Q: The target is an HTH arsR-type domain-containing protein from Pyrobaculum.

Target sequence: MPRSKVVLEFVRGRGCVRVSDVAEAFGISRPSAARHLRKLRDAGFLRMYALGPVAYYCIGQFMESMAKHPLWGRFIEAVRRRADGRPLASIRLSKLLRAVGIEPVAVNLMTAAQLLRQMFSRCERRGKTQVCLK

Starting binder: MDESFNRFLNFIFEFAKKNGLDLEELVLNGFRDTEDRSEYRATLDKYELSFISFKDGREKKEVKKIE

Structure prediction before any mutation:
């Protein structure tokens, strides 16, 4: 059983993790991994973000923490390069994911959609709506 | 975290599960935020899924078959 301090350092190195990431990394059950992460959250070291049925435990704010992630950081940068200061139109999420080597399974599709939602917002100007890249 | 968008994603995934649809085909069509609501649209297979979250707490879900 890893100590909670070791689990915290694992999360710090990745920015954000899921319960399954901890379970796999430490060879422990998902309930045990979840217990560690909840304990660290309750102690104020982590923040939990629900993405539907999936939860991420992050060192800090979701976007800043995900930007540190080895895979999701690449996704964020690839999206920024594609946008090039312009709003994105319709986006096939699996295409974006495959472009950076992320398997387009349900959890990753949900994560990608949430990242896109937070990276783009509509700017309302005098009654008109405009999407702005943050 | 945008809670209404999270509910939209849950709506999409529950719809896909119920109808046996492949989420790999998911297209995110866009977001529209106005003073009184947020609107989200996505396409999955032959369906367009729409979600409106009003500032007053109401929600409206819609599925349109597009073939």
């Amino acid at each position: 059983m890893p100590r909670s301090k070791v689990v915290l350092e694992f999360v710090r190195g990745r920015g954000c993790v899921r319960v399954s990431d901890v379970a796999e990394a430490f060879g422990i059950s998902r309930p045990s991994a979840a217990r560690h992460l909840r304990k660290l959250r309750d102690a104020g070291f982590l923040r939990m973000y629900a993405l539907g049925p999936v939860a991420y435990y992050c060192i800090g704010q979701f976007m800043e923490s995900m930007a540190k992630h080895p895979l999701w950081g690449r996704f964020i940068e690839a999206v920024r390069r594609r946008a090039d200061g312009r709003p994105l139109a319709s986006i096939r999420l699996s295409k974006l994911l495959r472009a950076v080597g992320i398997e387009p399974v349900a959890v990753n599709l949900m994560t990608a959609a949430q990242l896109l939602r937070q990276m783009f917002s509509r700017c309302e100007r005098r009654g008109k709506t405009q999407v702005c890249l943050k | 975290m945008d809670e209404s968008f999270n509910r939209f994603l849950n709506f999409i995934f529950e719809f896909a599960k119920k109808n046996g649809l492949d989420l790999e085909e998911l297209v995110l069509n866009g977001f529209r935020d106005t003073e009184d609501r947020s609107e989200y649209r996505a396409t999955l297979d032959k369906y367009e899924l729409s979600f409106i979250s009003f500032k007053d707490g109401r929600e409206k879900k819609e599925v349109k078959k597009i073939e």

A: All structures and binding effects here come from computation rather than measurement.

Q: The binder's Asn6 hydrogen-bonds to the target's Ala50 and Gly52 backbone, Val27 touches target Ser90 and Arg92, and Asp33 pairs with target Arg117. What do N6L, V27A and D33E do?

A: Predicted affinity falls. Binder Glu33 adds a salt bridge to target Arg122, but Leu6 cannot form side-chain hydrogen bonds and Ala27 loses target Ser90. Those losses may outweigh the gain.

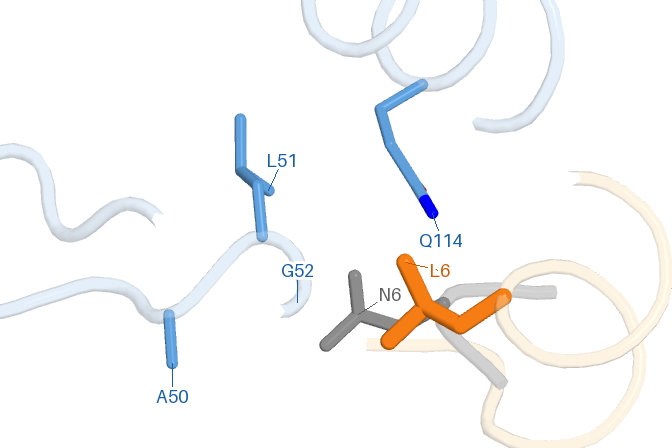
N6L is shown with the old side chain gray, the new one orange, and target Ala50, Leu51, Gly52 and Gln114 blue. Each close-up shows one of several predicted models, with close polar atoms joined by dashes; some don't hold up in repeat predictions, and the text doesn't count them.

Q: What about D2P, F13S, L26Y and V27Q? The old residues touch target Arg117, Met110, Leu93 and Arg92, respectively.

A: They are expected to hurt badly, and the candidate has no reliable placement. Removing a salt bridge and a hydrophobic contact together could explain it.

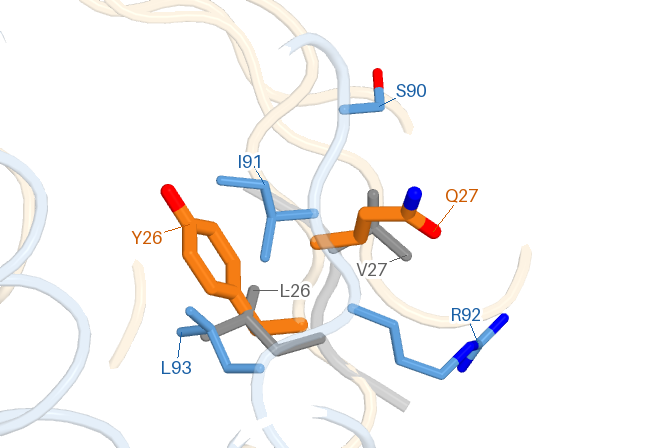
L26Y and V27Q are overlaid on the earlier pose beside target Ser90 through Leu93.

Q: F5Y, L9F, L28Y and F31L alter hydrophobic residues facing target Met110, Ala113, Leu116 and Phe120. How do they fare?

A: Predicted affinity falls steeply, with no dependable pose. Three side chains grow, two gaining hydroxyls, which may crowd a closely fitted, oily surface.

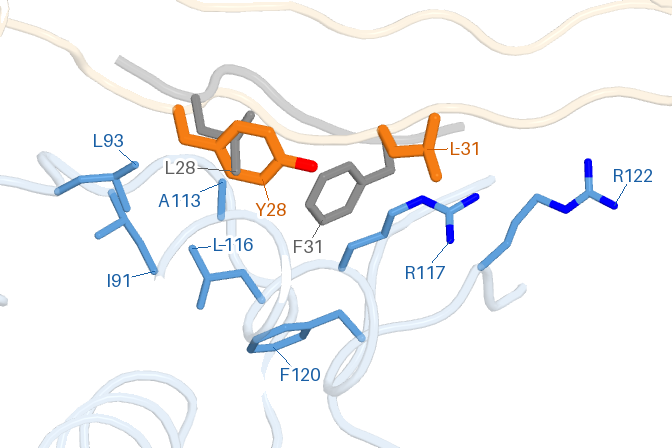
L28Y and F31L appear near target Ile91, Leu116 and Phe120.

Q: And M1F, N6D, N10I and N29K? Binder Met1 rests against target Tyr49, Leu51 and Phe62, Asn6 and Asn10 meet target Gly52, and Asn29 bonds to target Ser90.

A: Predicted affinity is about level, so the start remains the current lead. Binder Phe1 gains a backbone hydrogen bond to target Gln118, while Lys29 approaches the target's similarly charged Arg125. The effects may cancel.

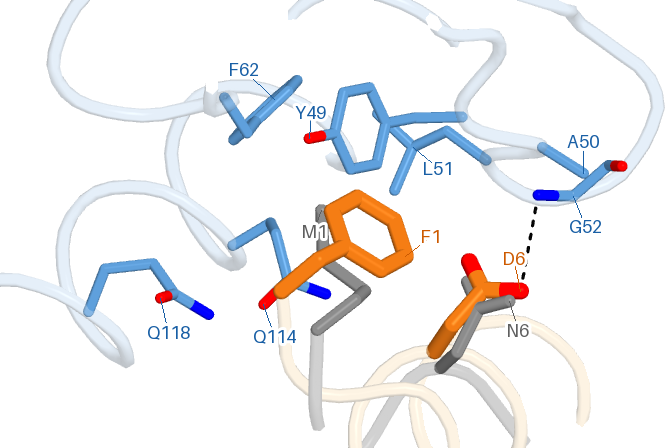
M1F and N6D are drawn with target Tyr49, Gly52, Phe62 and Gln118.

Q: Binder Leu26 and Leu28 pair their backbones with target Leu93 and Ile91, while binder Arg32 has no steady partner. What happens with L26Y, L28R and R32N?

A: There is a large fall in predicted affinity. The binder shifts, both backbone pairings vanish, and its Arg28 ends up near target Arg125. A charge probably fits poorly where leucine meets a hydrophobic surface.

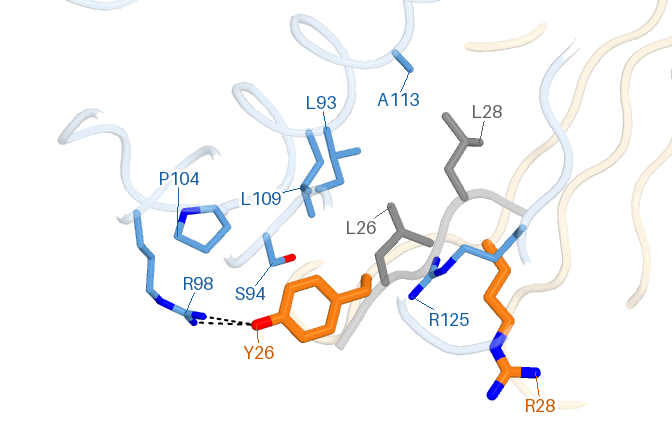
L26Y and L28R are shown with target Leu93, Arg98 and Arg125.

Q: How about N6Q, V27E and F31W? Binder Asn6 bonds to the target's Gly52, Val27 touches target Arg92, and Phe31 covers target Leu116, Arg117 and Phe120.

A: These are expected to help, and the candidate becomes the current lead. Binder Gln6 hydrogen-bonds to target Gln114, and Glu27 forms a salt bridge with target Arg125. Binder Trp31 bonds to the backbones of target Phe120 and Cys123. Its indole offers a hydrogen-bond donor that phenylalanine lacks, though any of the three substitutions may contribute.

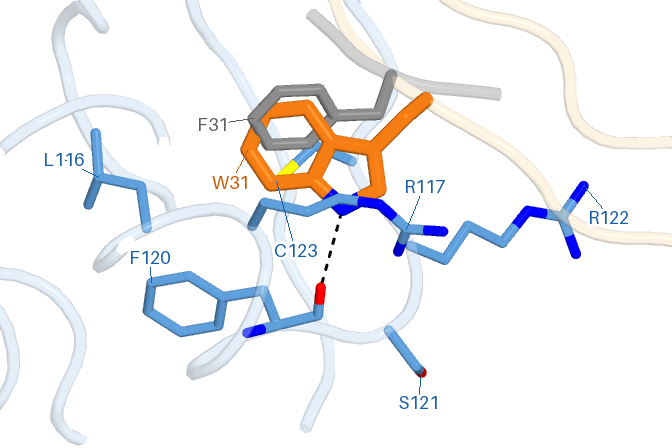
F31W appears among target Leu116, Arg117, Phe120 and Cys123.

Q: Q6N, N10M and W31M change two of those new residues, plus binder Asn10, which grazes target Met110. What follows?

A: Predicted affinity falls. Binder Asn6 still bonds to target Gln114 and Met10 reaches target Pro53, but Met31 lacks both of tryptophan's hydrogen bonds, a plausible cause.

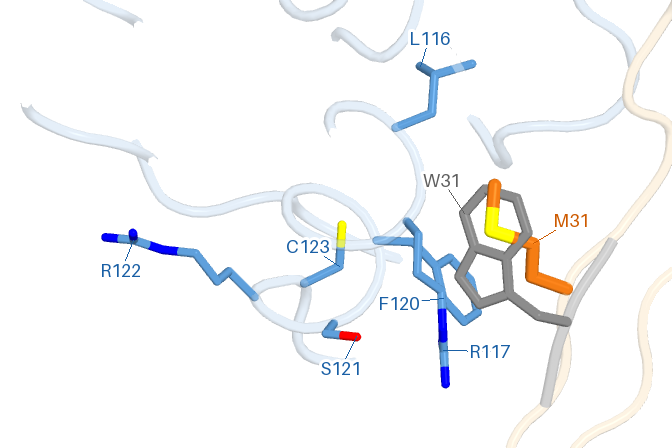
W31M is drawn beside target Leu116, Phe120 and Cys123.

Q: What of L9F, E27Y, G30L and R32E? Binder Leu9 touches target Ala113, Glu27 pairs with target Arg125, Gly30 skims target Cys123, and Arg32 lies near target Arg122.

A: The set is expected to hurt greatly. Binder Glu32 gains a salt bridge to target Arg122, but position 27 loses its own, and Leu26 separates from target Leu93. Added bulk may disturb the backbone pairing.

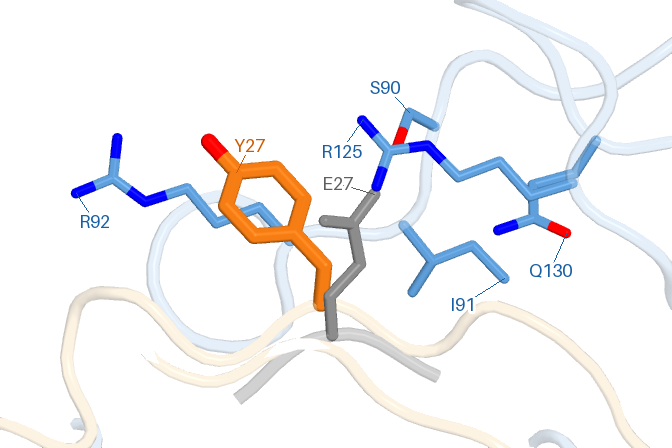
E27Y is shown near target Arg92 and Arg125.

Q: And M1F, N10I and G30S? Binder Met1 lies on target Tyr49, Leu51 and Phe62, while Asn10 and Gly30 only brush the target.

A: Predicted affinity rises, and all three join the current lead. Binder Phe1 keeps those partners, and its backbone bonds to target Gln118, while Ile10 and Ser30 make little contact. A ring may suit this aromatic patch, although M1F and N10I bring no net gain in the earlier combination.

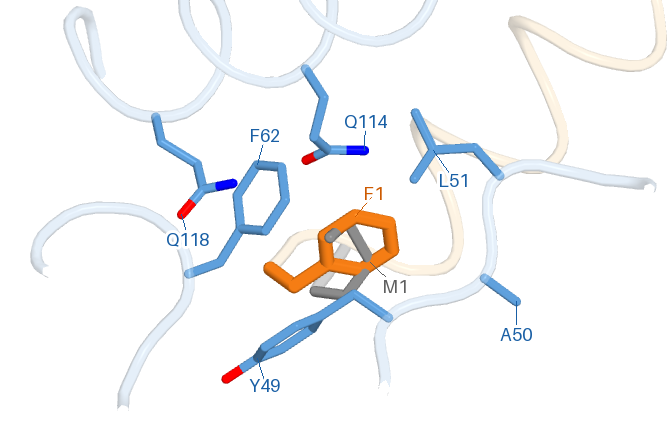
M1F appears with target Tyr49, Leu51, Phe62 and Gln118.

Q: What do F13I, E27A, S30W and W31Q do? Binder Phe13 touches target Met110, Glu27 now pairs with target Arg92, Ser30 is peripheral, and Trp31 spans target Ile91, Leu116 and Cys123.

A: Predicted affinity falls sharply, and no convincing pose emerges. Losing both the indole and an acidic partner for this basic surface is a likely reason.

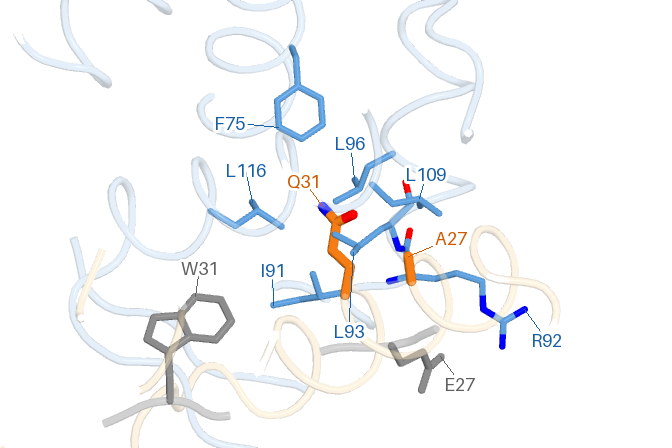
W31Q and E27A are overlaid on the earlier pose near target Ile91, Arg92 and Leu116.

Q: Binder Leu9 contacts target Met110 and Ala113, Glu24 and Glu25 pair with target Arg98 and Arg92, and Ser30 hardly engages. What about L9V, E24L, E25D and S30L?

A: They are expected to hurt severely, leaving the placement uncertain. Leucine cannot keep the salt bridge to target Arg98, and valine may underfill position 9.

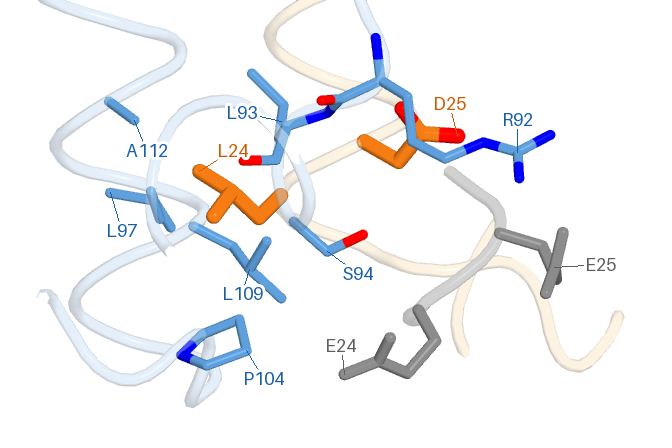
E24L and E25D are overlaid on the earlier pose beside target Arg92, Ser94 and Pro104.

Q: How do F13V, E25D, N29Q and R41V fare? Binder Phe13 touches target Ala106, Leu109 and Met110, Glu25 pairs with target Arg92, Asn29 bonds to target Arg125 and Gln130, and binder Arg41 has no lasting target contact.

A: Predicted affinity rises, making this the current lead. The binder's Gln29 side chain bonds to both target Arg125 and Gln130 and rests against the arginine, so its extra reach may matter. Binder Val13 and Asp25 make less contact than before, and Val41 makes no steady one, leaving their roles unexplained.

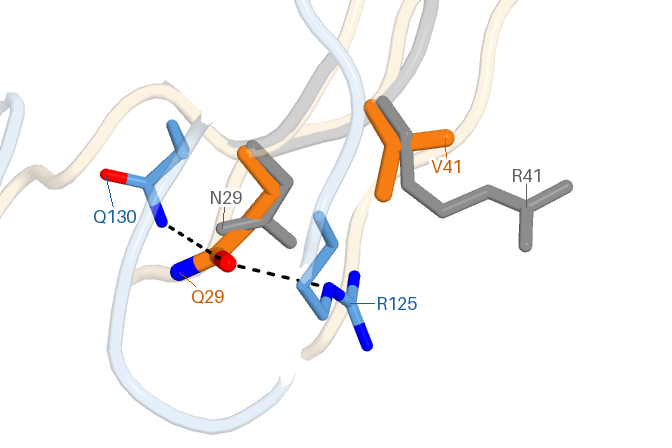
N29Q and R41V are drawn with target Arg125 and Gln130.

Q: What about D2T, L26E, L28E and W31T? The old residues engage target Arg117, Leu93, Ile91 and Cys123, respectively.

A: Predicted affinity falls a long way, with no trustworthy pose. Two carboxylates are probably costly to bury, and threonine cannot cover what tryptophan does.

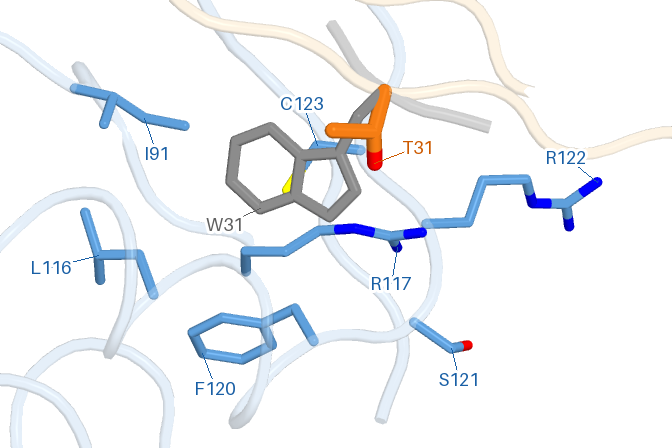
W31T is overlaid on the earlier pose among target Ile91, Leu116 and Cys123.

Q: And D2S, I10W and L28I? Binder Asp2 pairs with target Arg117, Ile10 touches target Gly52, and Leu28 nestles among target Ile91, Leu93 and Ala113.

A: This candidate is expected to hurt binding considerably. Binder Trp10 bonds to target Gly52, but Ser2 loses the salt bridge and Ile28 loses its backbone pairing with target Ile91. Isoleucine's branch near the backbone may fit poorly there.

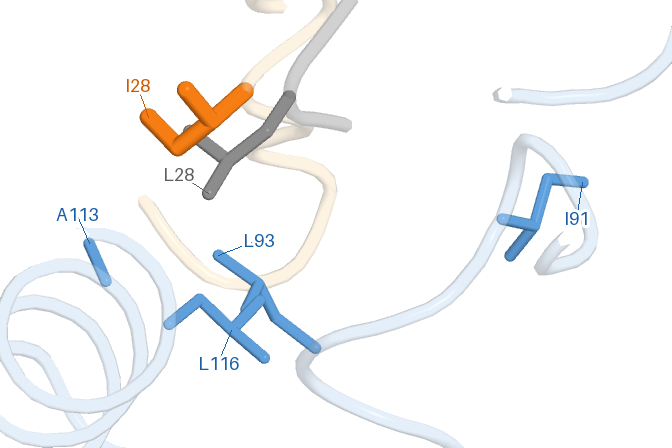
L28I is shown with target Ile91, Leu93, Ala113 and Leu116.

Q: Binder Phe5 lies across target Ala113, Gln114 and Arg117, Ser30 skims target Arg125, and Asp33 pairs with target Arg117. What comes of F5Q, S30K and D33W?

A: A steep fall in predicted affinity follows, without a reliable pose. Removing a ring and an acid while adding positive charge near arginines could all contribute.

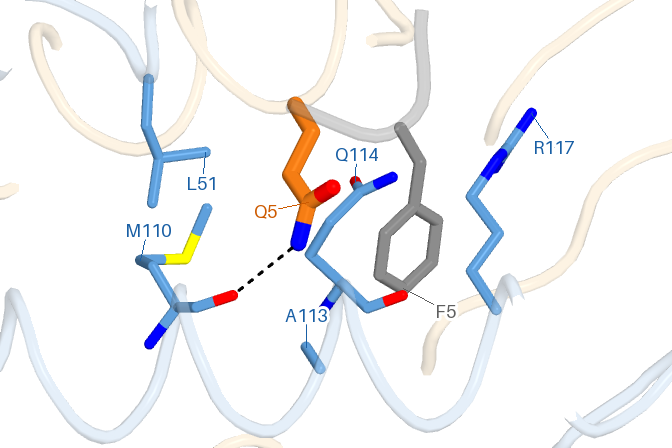
F5Q appears beside target Ala113, Gln114 and Arg117.

Q: What of L9I, E27V and D33Y? Binder Leu9 touches target Met110 and Ala113, Glu27 bonds to target Ser90, and Asp33 pairs with target Arg117.

A: They are expected to hurt a great deal. Binder Ile9 keeps its partners, but Val27 loses the hydrogen bond and Tyr33 trades a salt bridge for a hydrogen bond and packing. Two fewer acids probably suit this basic surface less well.

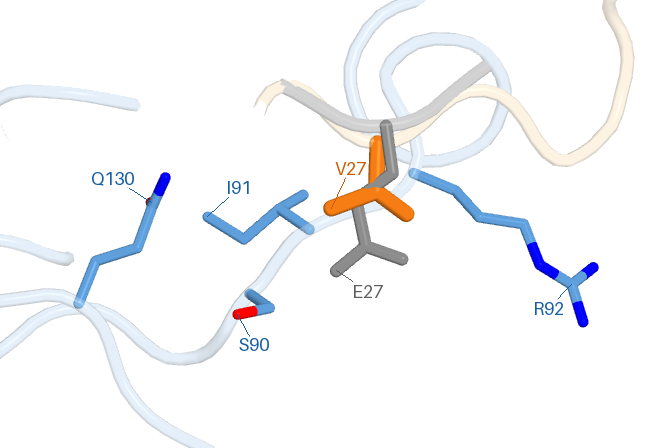
E27V is drawn near target Ser90, Ile91 and Arg92.

Q: Which design comes out best?

A: It carries M1F, N6Q, N10I, F13V, E25D, V27E, N29Q, G30S, F31W and R41V, and its predicted affinity is far above the start's.

Final binder: FDESFQRFLIFIVEFAKKNGLDLEDLELQSWRDTEDRSEYVATLDKYELSFISFKDGREKKEVKKIE

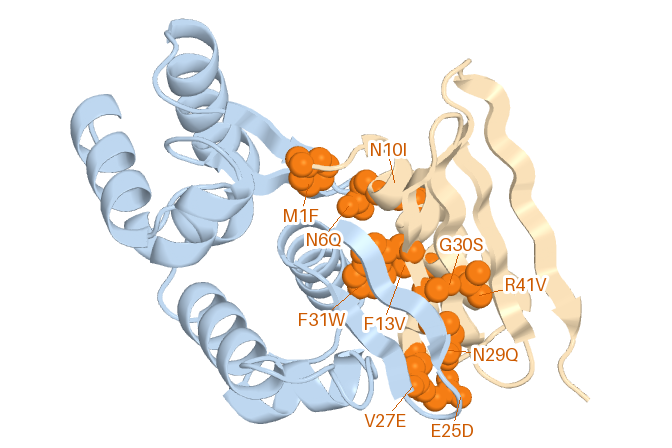
The final complex shows the target pale blue, the binder pale orange, and side chains that differ from the start as orange spheres.

Q: What does this target want from a binder?

A: The predictions favor a hydrophobic center: binder Phe5 and Leu9 against the target helix around Ala113, Leu26 and Leu28 pairing backbones with target Leu93 and Ile91, and Trp31 both packing and hydrogen-bonding. Binder Phe1 covers the target's Tyr49 and Phe62 patch.

Around that center, they favor acids at binder positions 2, 24, 27 and 33, near target arginines, and hydrogen-bonding glutamines at 6 and 29. They disfavor charges at 26 or 28, smaller residues at 31, bulk at 30 and removal of those acids. Because every candidate combines substitutions, each single-position preference remains an inference.